Biochemist: The target is an ACT domain-containing protein from Tetrasphaera: MAGASGVPGASGVSGTPGQARALVVPQAADDATVLEVRADDRLGLLHELGMTFARAGLSVRSAHIATYAGQTLDTFYLTEFGGRLLEPAKVAQVVAMVIDTCDGHPPA

The starting design is a 92-residue minibinder: SEEEIKKIIDRVKEIVKPELKKVLEENKGKSYDERAKIRNKFISEKIKELLGDLIKKGYISDKFIEVDKDGNDSPVRINEPFALQLFAALAN

This is the structural model for those sequences.
Amino acid sequence: MAGASGVPGASGVSGTPGQARALVVPQAADDATVLEVRADDRLGLLHELGMTFARAGLSVRSAHIATYAGQTLDTFYLTEFGGRLLEPAKVAQVVAMVIDTCDGHPPA
Amino acid sequence: SEEEIKKIIDRVKEIVKPELKKVLEENKGKSYDERAKIRNKFISEKIKELLGDLIKKGYISDKFIEVDKDGNDSPVRINEPFALQLFAALAN
């Protein structure tokens, strides 16, 4: 499969939906943008998420790592380099990148 | 420095990974949620043990990783970027 175009259920797995969710939690912190990630766990996911944030030019100040109902439920406290809150365009970009990472798609 | 952080991560990874694999194999019959809790608790406690001297000397906060002990799902709170790198390398 070439690219990150999102192919629904075609790669030999019948009925498997893409279930990753990434949600900005508004006003949850004054000094960080808070991103909640829920996804099916897999080997190396947390490491790949760390790389995803680095590629997006972000620092992870802190995180909560948990599991709920067979999925990972992680909360990340993110800043841009230099400690600033994420700009809205950056938020949209990183949400898309995180979903691609969680679904196992290579980032662009 | 980044070089020292990488050396610490590599050393801790070499020590912990074989033990973690053994712990997870011993709990193979449990649910994914139970095994994930066991993994996360083991990793966090082992990291604190191995870095105990750095914590005692004040180089690392004693709260850089926290595990909730109150019988709930044992969520891990990671309070420093270095701790996330280390935890992620082990939770692989």
């Amino acid at each position: 499969m070439a690219g990150a175009s999102g192919v629904p259920g075609a790669s030999g797995v019948s009925g498997t939906p893409g279930q990753a969710r990434a949600l900005v939690v508004p006003q949850a912190a004054d000094d960080a943008t808070v991103l909640e990630v829920r996804a099916d766990d897999r080997l190396g996911l947390l490491h790949e998420l760390g790389m995803t944030f680095a590629r997006a030019g972000l620092s992870v100040r802190s995180a909560h790592i948990a599991t709920y109902a067979g999925q990972t439920l992680d909360t990340f406290y993110l800043t841009e380099f230099g400690g600033r809150l994420l700009e809205p365009a950056k938020v949209a970009q990183v949400v898309a990148m995180v979903i691609d990472t969680c679904d196992g798609h290579p980032p662009a | 420095s980044e070089e020292e952080i990488k050396k610490i991560i590599d050393r801790v990874k070499e020590i912990v990974k074989p033990e973690l694999k053994k712990v997870l194999e011993e709990n193979k019959g449990k649910s994914y949620d139970e095994r994930a809790k066991i993994r996360n608790k083991f990793i966090s406690e082992k990291i604190k043990e191995l870095l105990g001297d750095l914590i005692k000397k004040g180089y690392i906060s004693d709260k850089f990783i926290e595990v909730d002990k109150d019988g709930n799902d044992s969520p891990v709170r990671i309070n420093e970027p270095f701790a996330l790198q280390l935890f992620a390398a082990l939770a692989n």

How does it sit?

Structural biologist: All structures and outcomes here are computed predictions, with no assay behind them. Binder strand 2 pairs with a target strand, V76 and I78 making backbone hydrogen bonds to target I65 and A63. On binder helix 3, L84, F87 and A88 gather around target L46. From helix 2, D33 bonds to the backbone of target A69 and G70, and R39 forms a salt bridge with target D41.

Biochemist: What do R77K, N79Y and A88F do in trial 1?

Structural biologist: Predicted binding is weaker. Binder R77 originally rests on target H64, N79 grazes R61 and S62, and A88 meets L46 and H47. The variant has no reliable pose, so the cause is unclear.

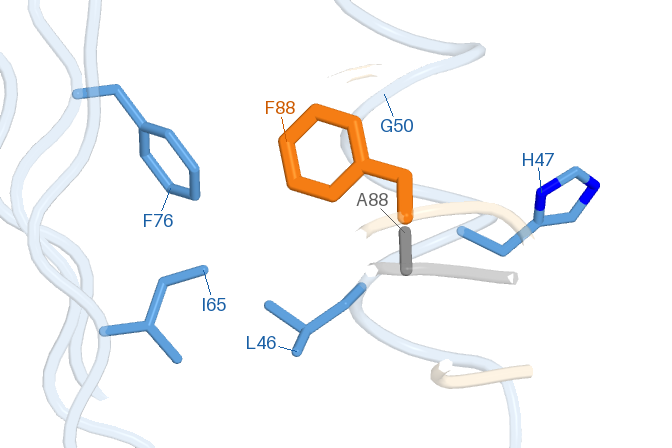
A88F near target L46, H47 and G50, with the old side chain gray, the new one orange and target residues blue. Dashes in these pictures mark polar contacts in a single prediction; some don't hold up in repeat predictions, and the text doesn't count them.

Biochemist: Trial 2 makes E80P and L84R.

Structural biologist: Predicted affinity decreases sharply, with no trustworthy placement. Arginine would bring charge against target L46 and V60, where leucine sat, and proline would constrain the binder loop beside target R61. Either could be responsible.

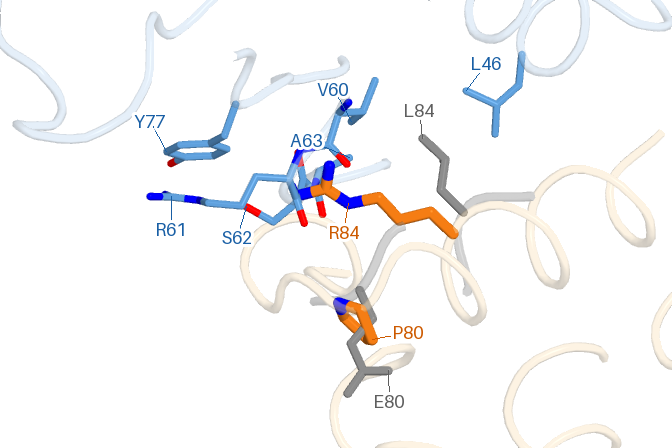
L84R and E80P laid onto the earlier pose, near target L46, V60 and R61.

Biochemist: And S74A with L84F in trial 3?

Structural biologist: Predicted affinity increases greatly, and this becomes the template, the design that further substitutions build on. Binder F84 keeps leucine's contacts with target L46 and V60 and adds G50, A63 and F76. Binder Y32 also engages target R42, and P81 meets R61. Position 74 has no steady contact either way, so I infer that the ring matters most, filling a hydrophobic patch between the target's helix and sheet.

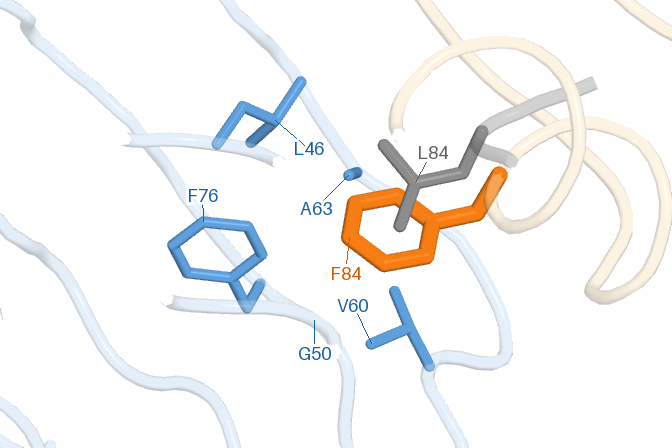
L84F among target L46, G50, V60, A63 and F76.

Biochemist: Trial 4 combines R39L with F84L.

Structural biologist: It is far inferior by the score, and its pose is uncertain. Leucine presumably gives up the ring's extra reach. But the starting design docks with leucine there, so losing binder R39, now only lightly touching target D41, L43 and T67, may also matter.

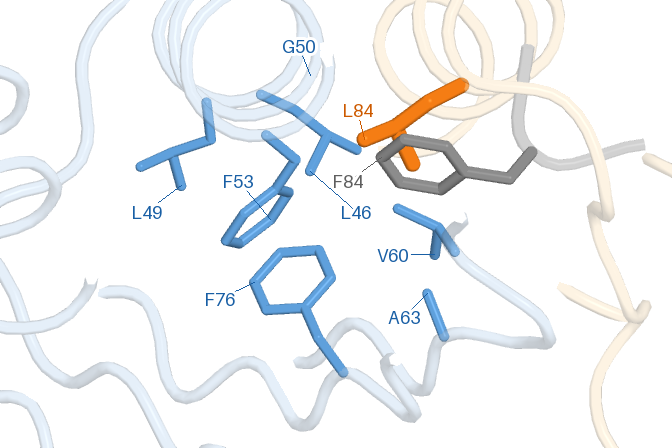
F84L near target L46, G50, V60 and F76.

Biochemist: What about A36F, D73E and F84D in trial 5?

Structural biologist: They are predicted to destabilize the complex severely, leaving no dependable pose. Aspartate at 84 would bury a charge in the hydrophobic patch. The other substitutions could disturb binder A36 against target T67 and binder D73 against Y68.

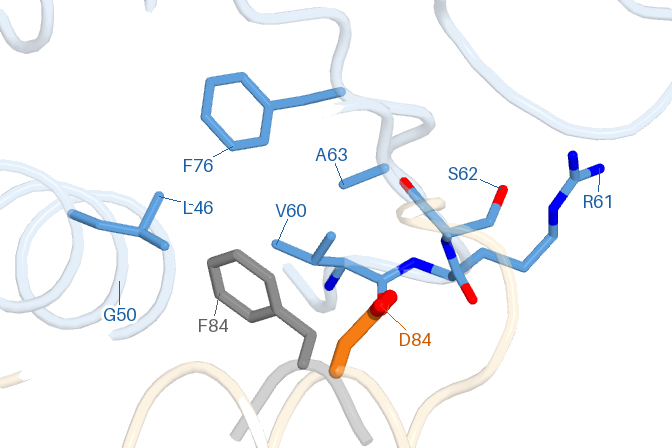
F84D laid onto the earlier pose, near target L46, V60 and F76.

Biochemist: Trial 6 brings I78G and A88V.

Structural biologist: Predicted binding is much weaker, and the binder cannot be placed with confidence. Glycine may loosen the strand where binder I78 bonds to target A63, while branched valine suits a helix less well than the alanine facing target L46.

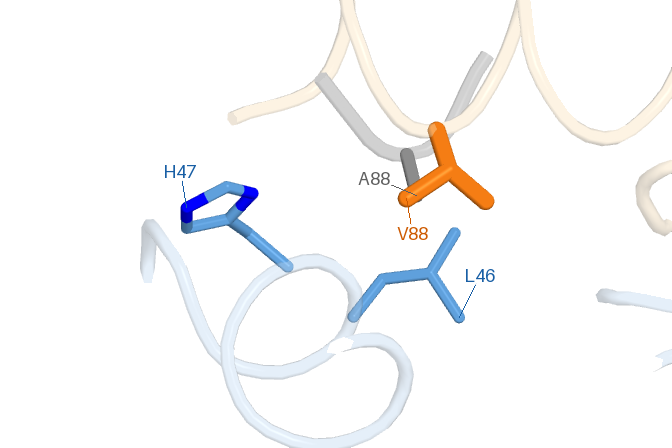
A88V laid onto the earlier pose, beside target L46 and H47.

Biochemist: How do N72K and E80S fare in trial 7?

Structural biologist: They are predicted to be helpful, and both join the template. Binder E80 only brushes target V60 and R61, whereas S80 makes a backbone hydrogen bond with R61, plausibly extending the strand pairing. Neither residue at 72 holds a steady contact here.

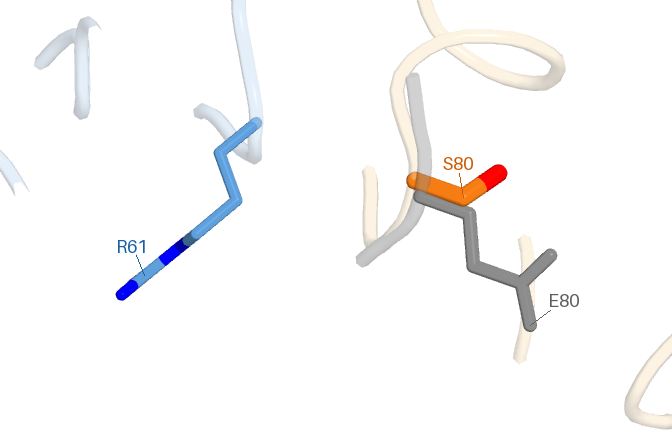
E80S beside target R61.

Biochemist: Trial 8 is I5V with P75A.

Structural biologist: Predicted affinity increases, so both carry forward. Binder position 5 stays off the interface, and 75 skims target H64, I65 and A66 before and after. The contacts don't explain the gain, though removing proline might relax the strand.

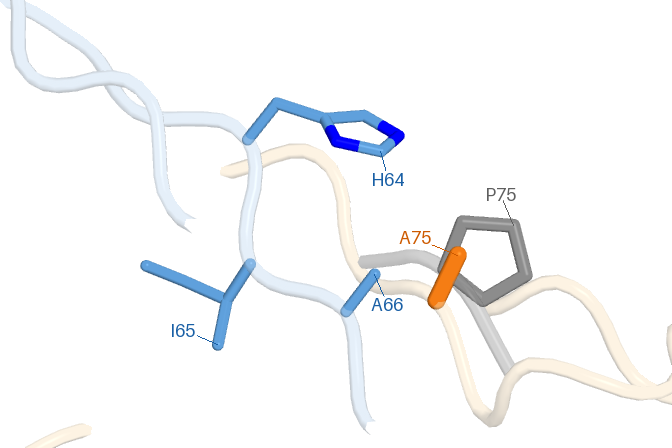
P75A alongside target H64, I65 and A66.

Biochemist: What happens with K6Q and A91Q in trial 9?

Structural biologist: They are predicted to be harmless but no improvement, so the template stays. Binder position 6 has no lasting contact. Where A91 just grazes target G44, Q91 forms a backbone hydrogen bond with it and leans on L46, without a net gain for the pair.

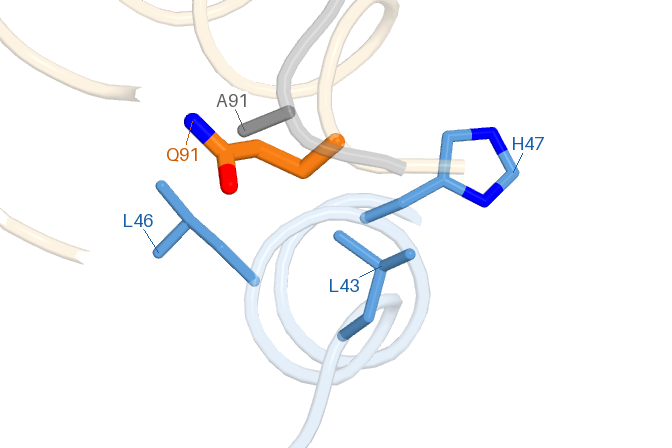
A91Q near target L43, L46 and H47.

Biochemist: Trial 10 makes D73V and A74T.

Structural biologist: Predicted affinity decreases steeply. Binder D73 lies against target A66 and Y68 and shares a backbone bond with T67; valine keeps none of this, and binder D33 also loses Y68. Position 74 remains in light contact. Adjacent branched residues may distort the entry to the strand.

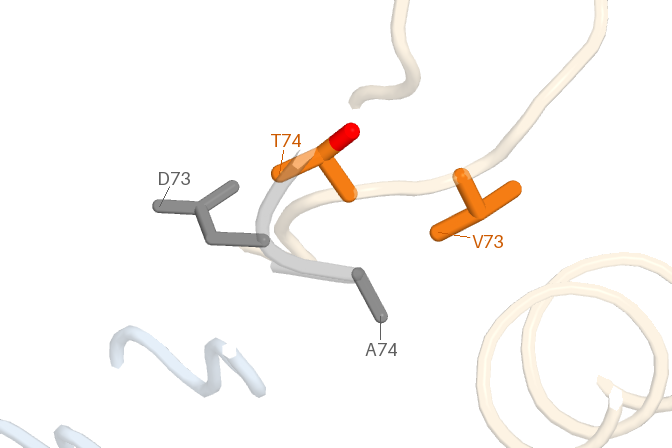
D73V and A74T, with the old binder laid onto the new pose and no target residue close enough to draw.

Biochemist: And N79A with A88Y in trial 11?

Structural biologist: That pair is inferior by the score. Binder Y88 reaches beyond alanine's partner, target L46, to H47, G50 and M51, with a hydrogen bond to H47. Position 79 still only skims target R61 and S62. The added contacts don't explain the decline; tyrosine may fit with strain, or asparagine may have supported the loop.

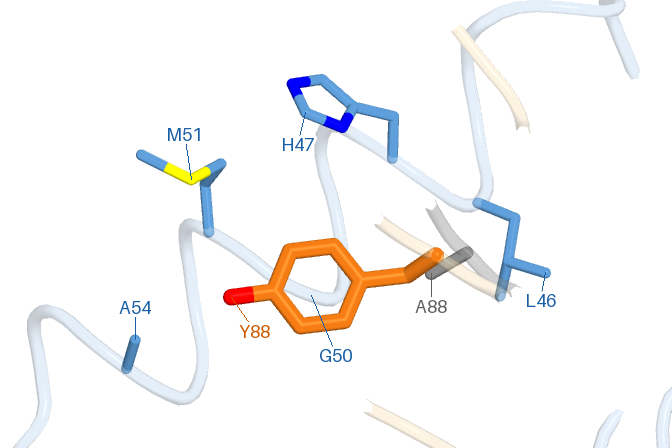
A88Y near target L46, H47, G50 and M51.

Biochemist: Trial 12 introduces S80H and N92T.

Structural biologist: These are predicted to destabilize the complex. Binder T92 rests on target H47 as asparagine does, but H80 loses serine's backbone bond with target R61, and binder D73 leaves Y68. With glutamate also missing that bond, I suspect position 80 favors a small residue.

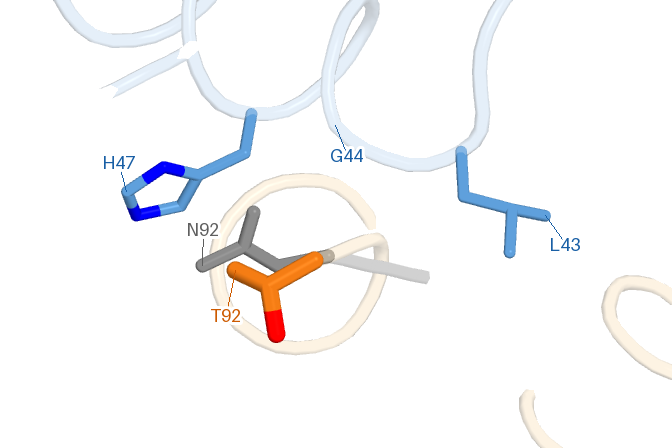
N92T near target L43, G44 and H47.

Biochemist: What of A75L and F84H in trial 13?

Structural biologist: They are predicted to be very harmful, and no convincing pose emerges. Histidine is smaller and more polar than phenylalanine, probably a poor match for target L46, V60 and F76. Leucine at binder 75 could also crowd target H64 or A66.

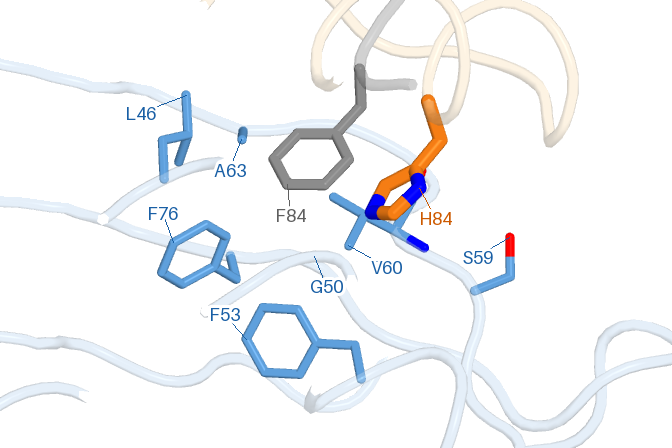
F84H laid onto the earlier pose, near target L46, V60 and F76.

Biochemist: Trial 14 has D33N, L50A and A91Q.

Structural biologist: Predicted binding is weaker. Binder N33 only brushes target T67, giving up aspartate's contact with Y68 and its bonds to the A69 and G70 backbone. Binder Y32 loses target R42, and S80 its bond to R61, although Q91 engages G44 and L46 again. A carboxylate probably suits that target loop's backbone amides better, but L50A, away from the interface, could weaken the binder's fold.

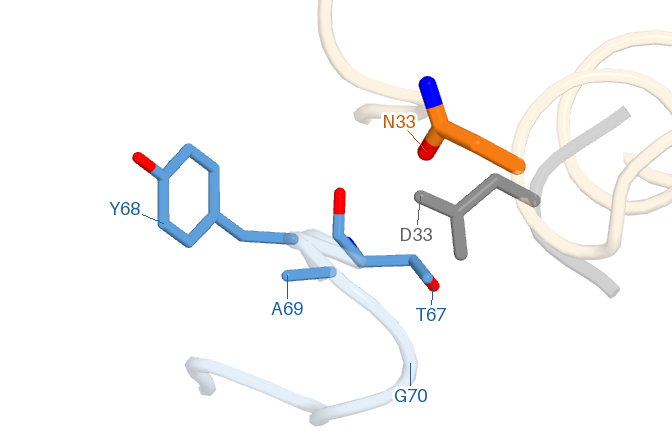
D33N near target T67, Y68, A69 and G70.

Biochemist: How about K69N, D73A and A91Q in trial 15?

Structural biologist: Together they are predicted to stabilize the complex, and all enter the template. Binder Q91 again meets target G44 and L46, and V76 now nestles against I65. Position 69 has no steady contact, and A73 only grazes target A66, T67 and Y68, so aspartate's contacts appear dispensable. No single substitution can take the credit.

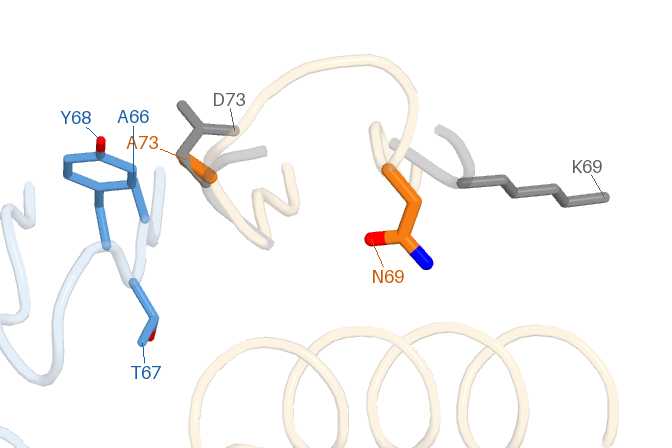
D73A and K69N, with target A66, T67 and Y68.

Biochemist: Trial 16 tests K72E and N92S.

Structural biologist: Predicted affinity is essentially unchanged, and the template stands. Binder K72 by now lies against target Y68; glutamate does too and adds a hydrogen bond. Serine at 92 keeps the contact with target H47. Both positions seem tolerant of polar alternatives.

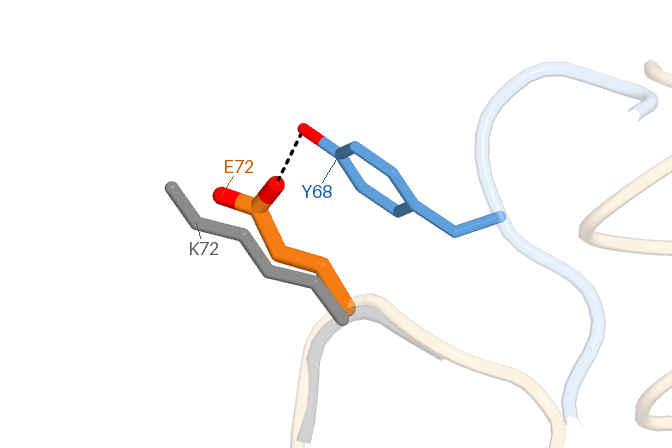
K72E beside target Y68.

Biochemist: And A36S with R77F in trial 17?

Structural biologist: They are level with the template by the score and are not kept. Binder S36 touches target T67 just as alanine does. F77 settles on target H64, which arginine only skims, with no overall predicted benefit.

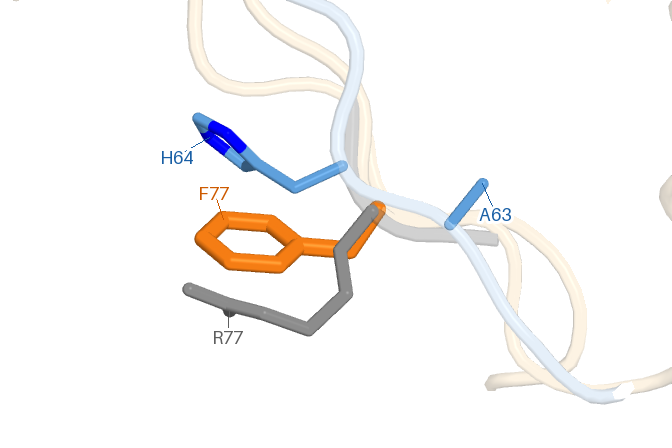
R77F beside target A63 and H64.

Biochemist: Which design is best overall?

Structural biologist: The one from trial 15, carrying I5V, K69N, N72K, D73A, S74A, P75A, E80S, L84F and A91Q. Its modelled interface is confident, and predicted binding is far stronger than at the start.

Its sequence is: SEEEVKKIIDRVKEIVKPELKKVLEENKGKSYDERAKIRNKFISEKIKELLGDLIKKGYISDKFIEVDNDGKAAAVRINSPFAFQLFAALQN

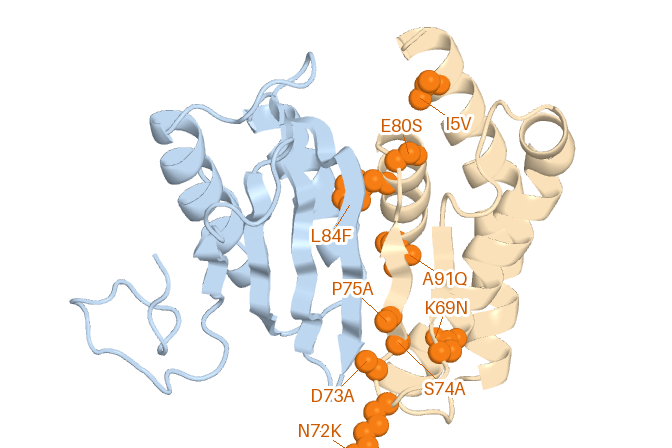
The final complex, target pale blue and binder pale orange, with side chains that differ from the start as orange spheres.

Biochemist: So what does this target want from a binder?

Structural biologist: The predictions favor a paired strand beside a hydrophobic anchor. Binder A74, V76, I78 and S80 make backbone bonds to target T67, I65, A63 and R61, with small residues at 73 to 75 and 80. Phenylalanine at binder 84 covers target L46, G50, V60 and F76, while F87, a compact A88 and Q91 surround L46. On helix 2, Y32 bonds to target D41 and R42, and aspartate at 33 holds the A69 and G70 loop.

They disfavor charged or polar residues at binder 84, larger ones at 88, glycine at 78, and branching at both 73 and 74, though each was tried alongside other substitutions. Extra contacts alone do not ensure stronger predicted binding.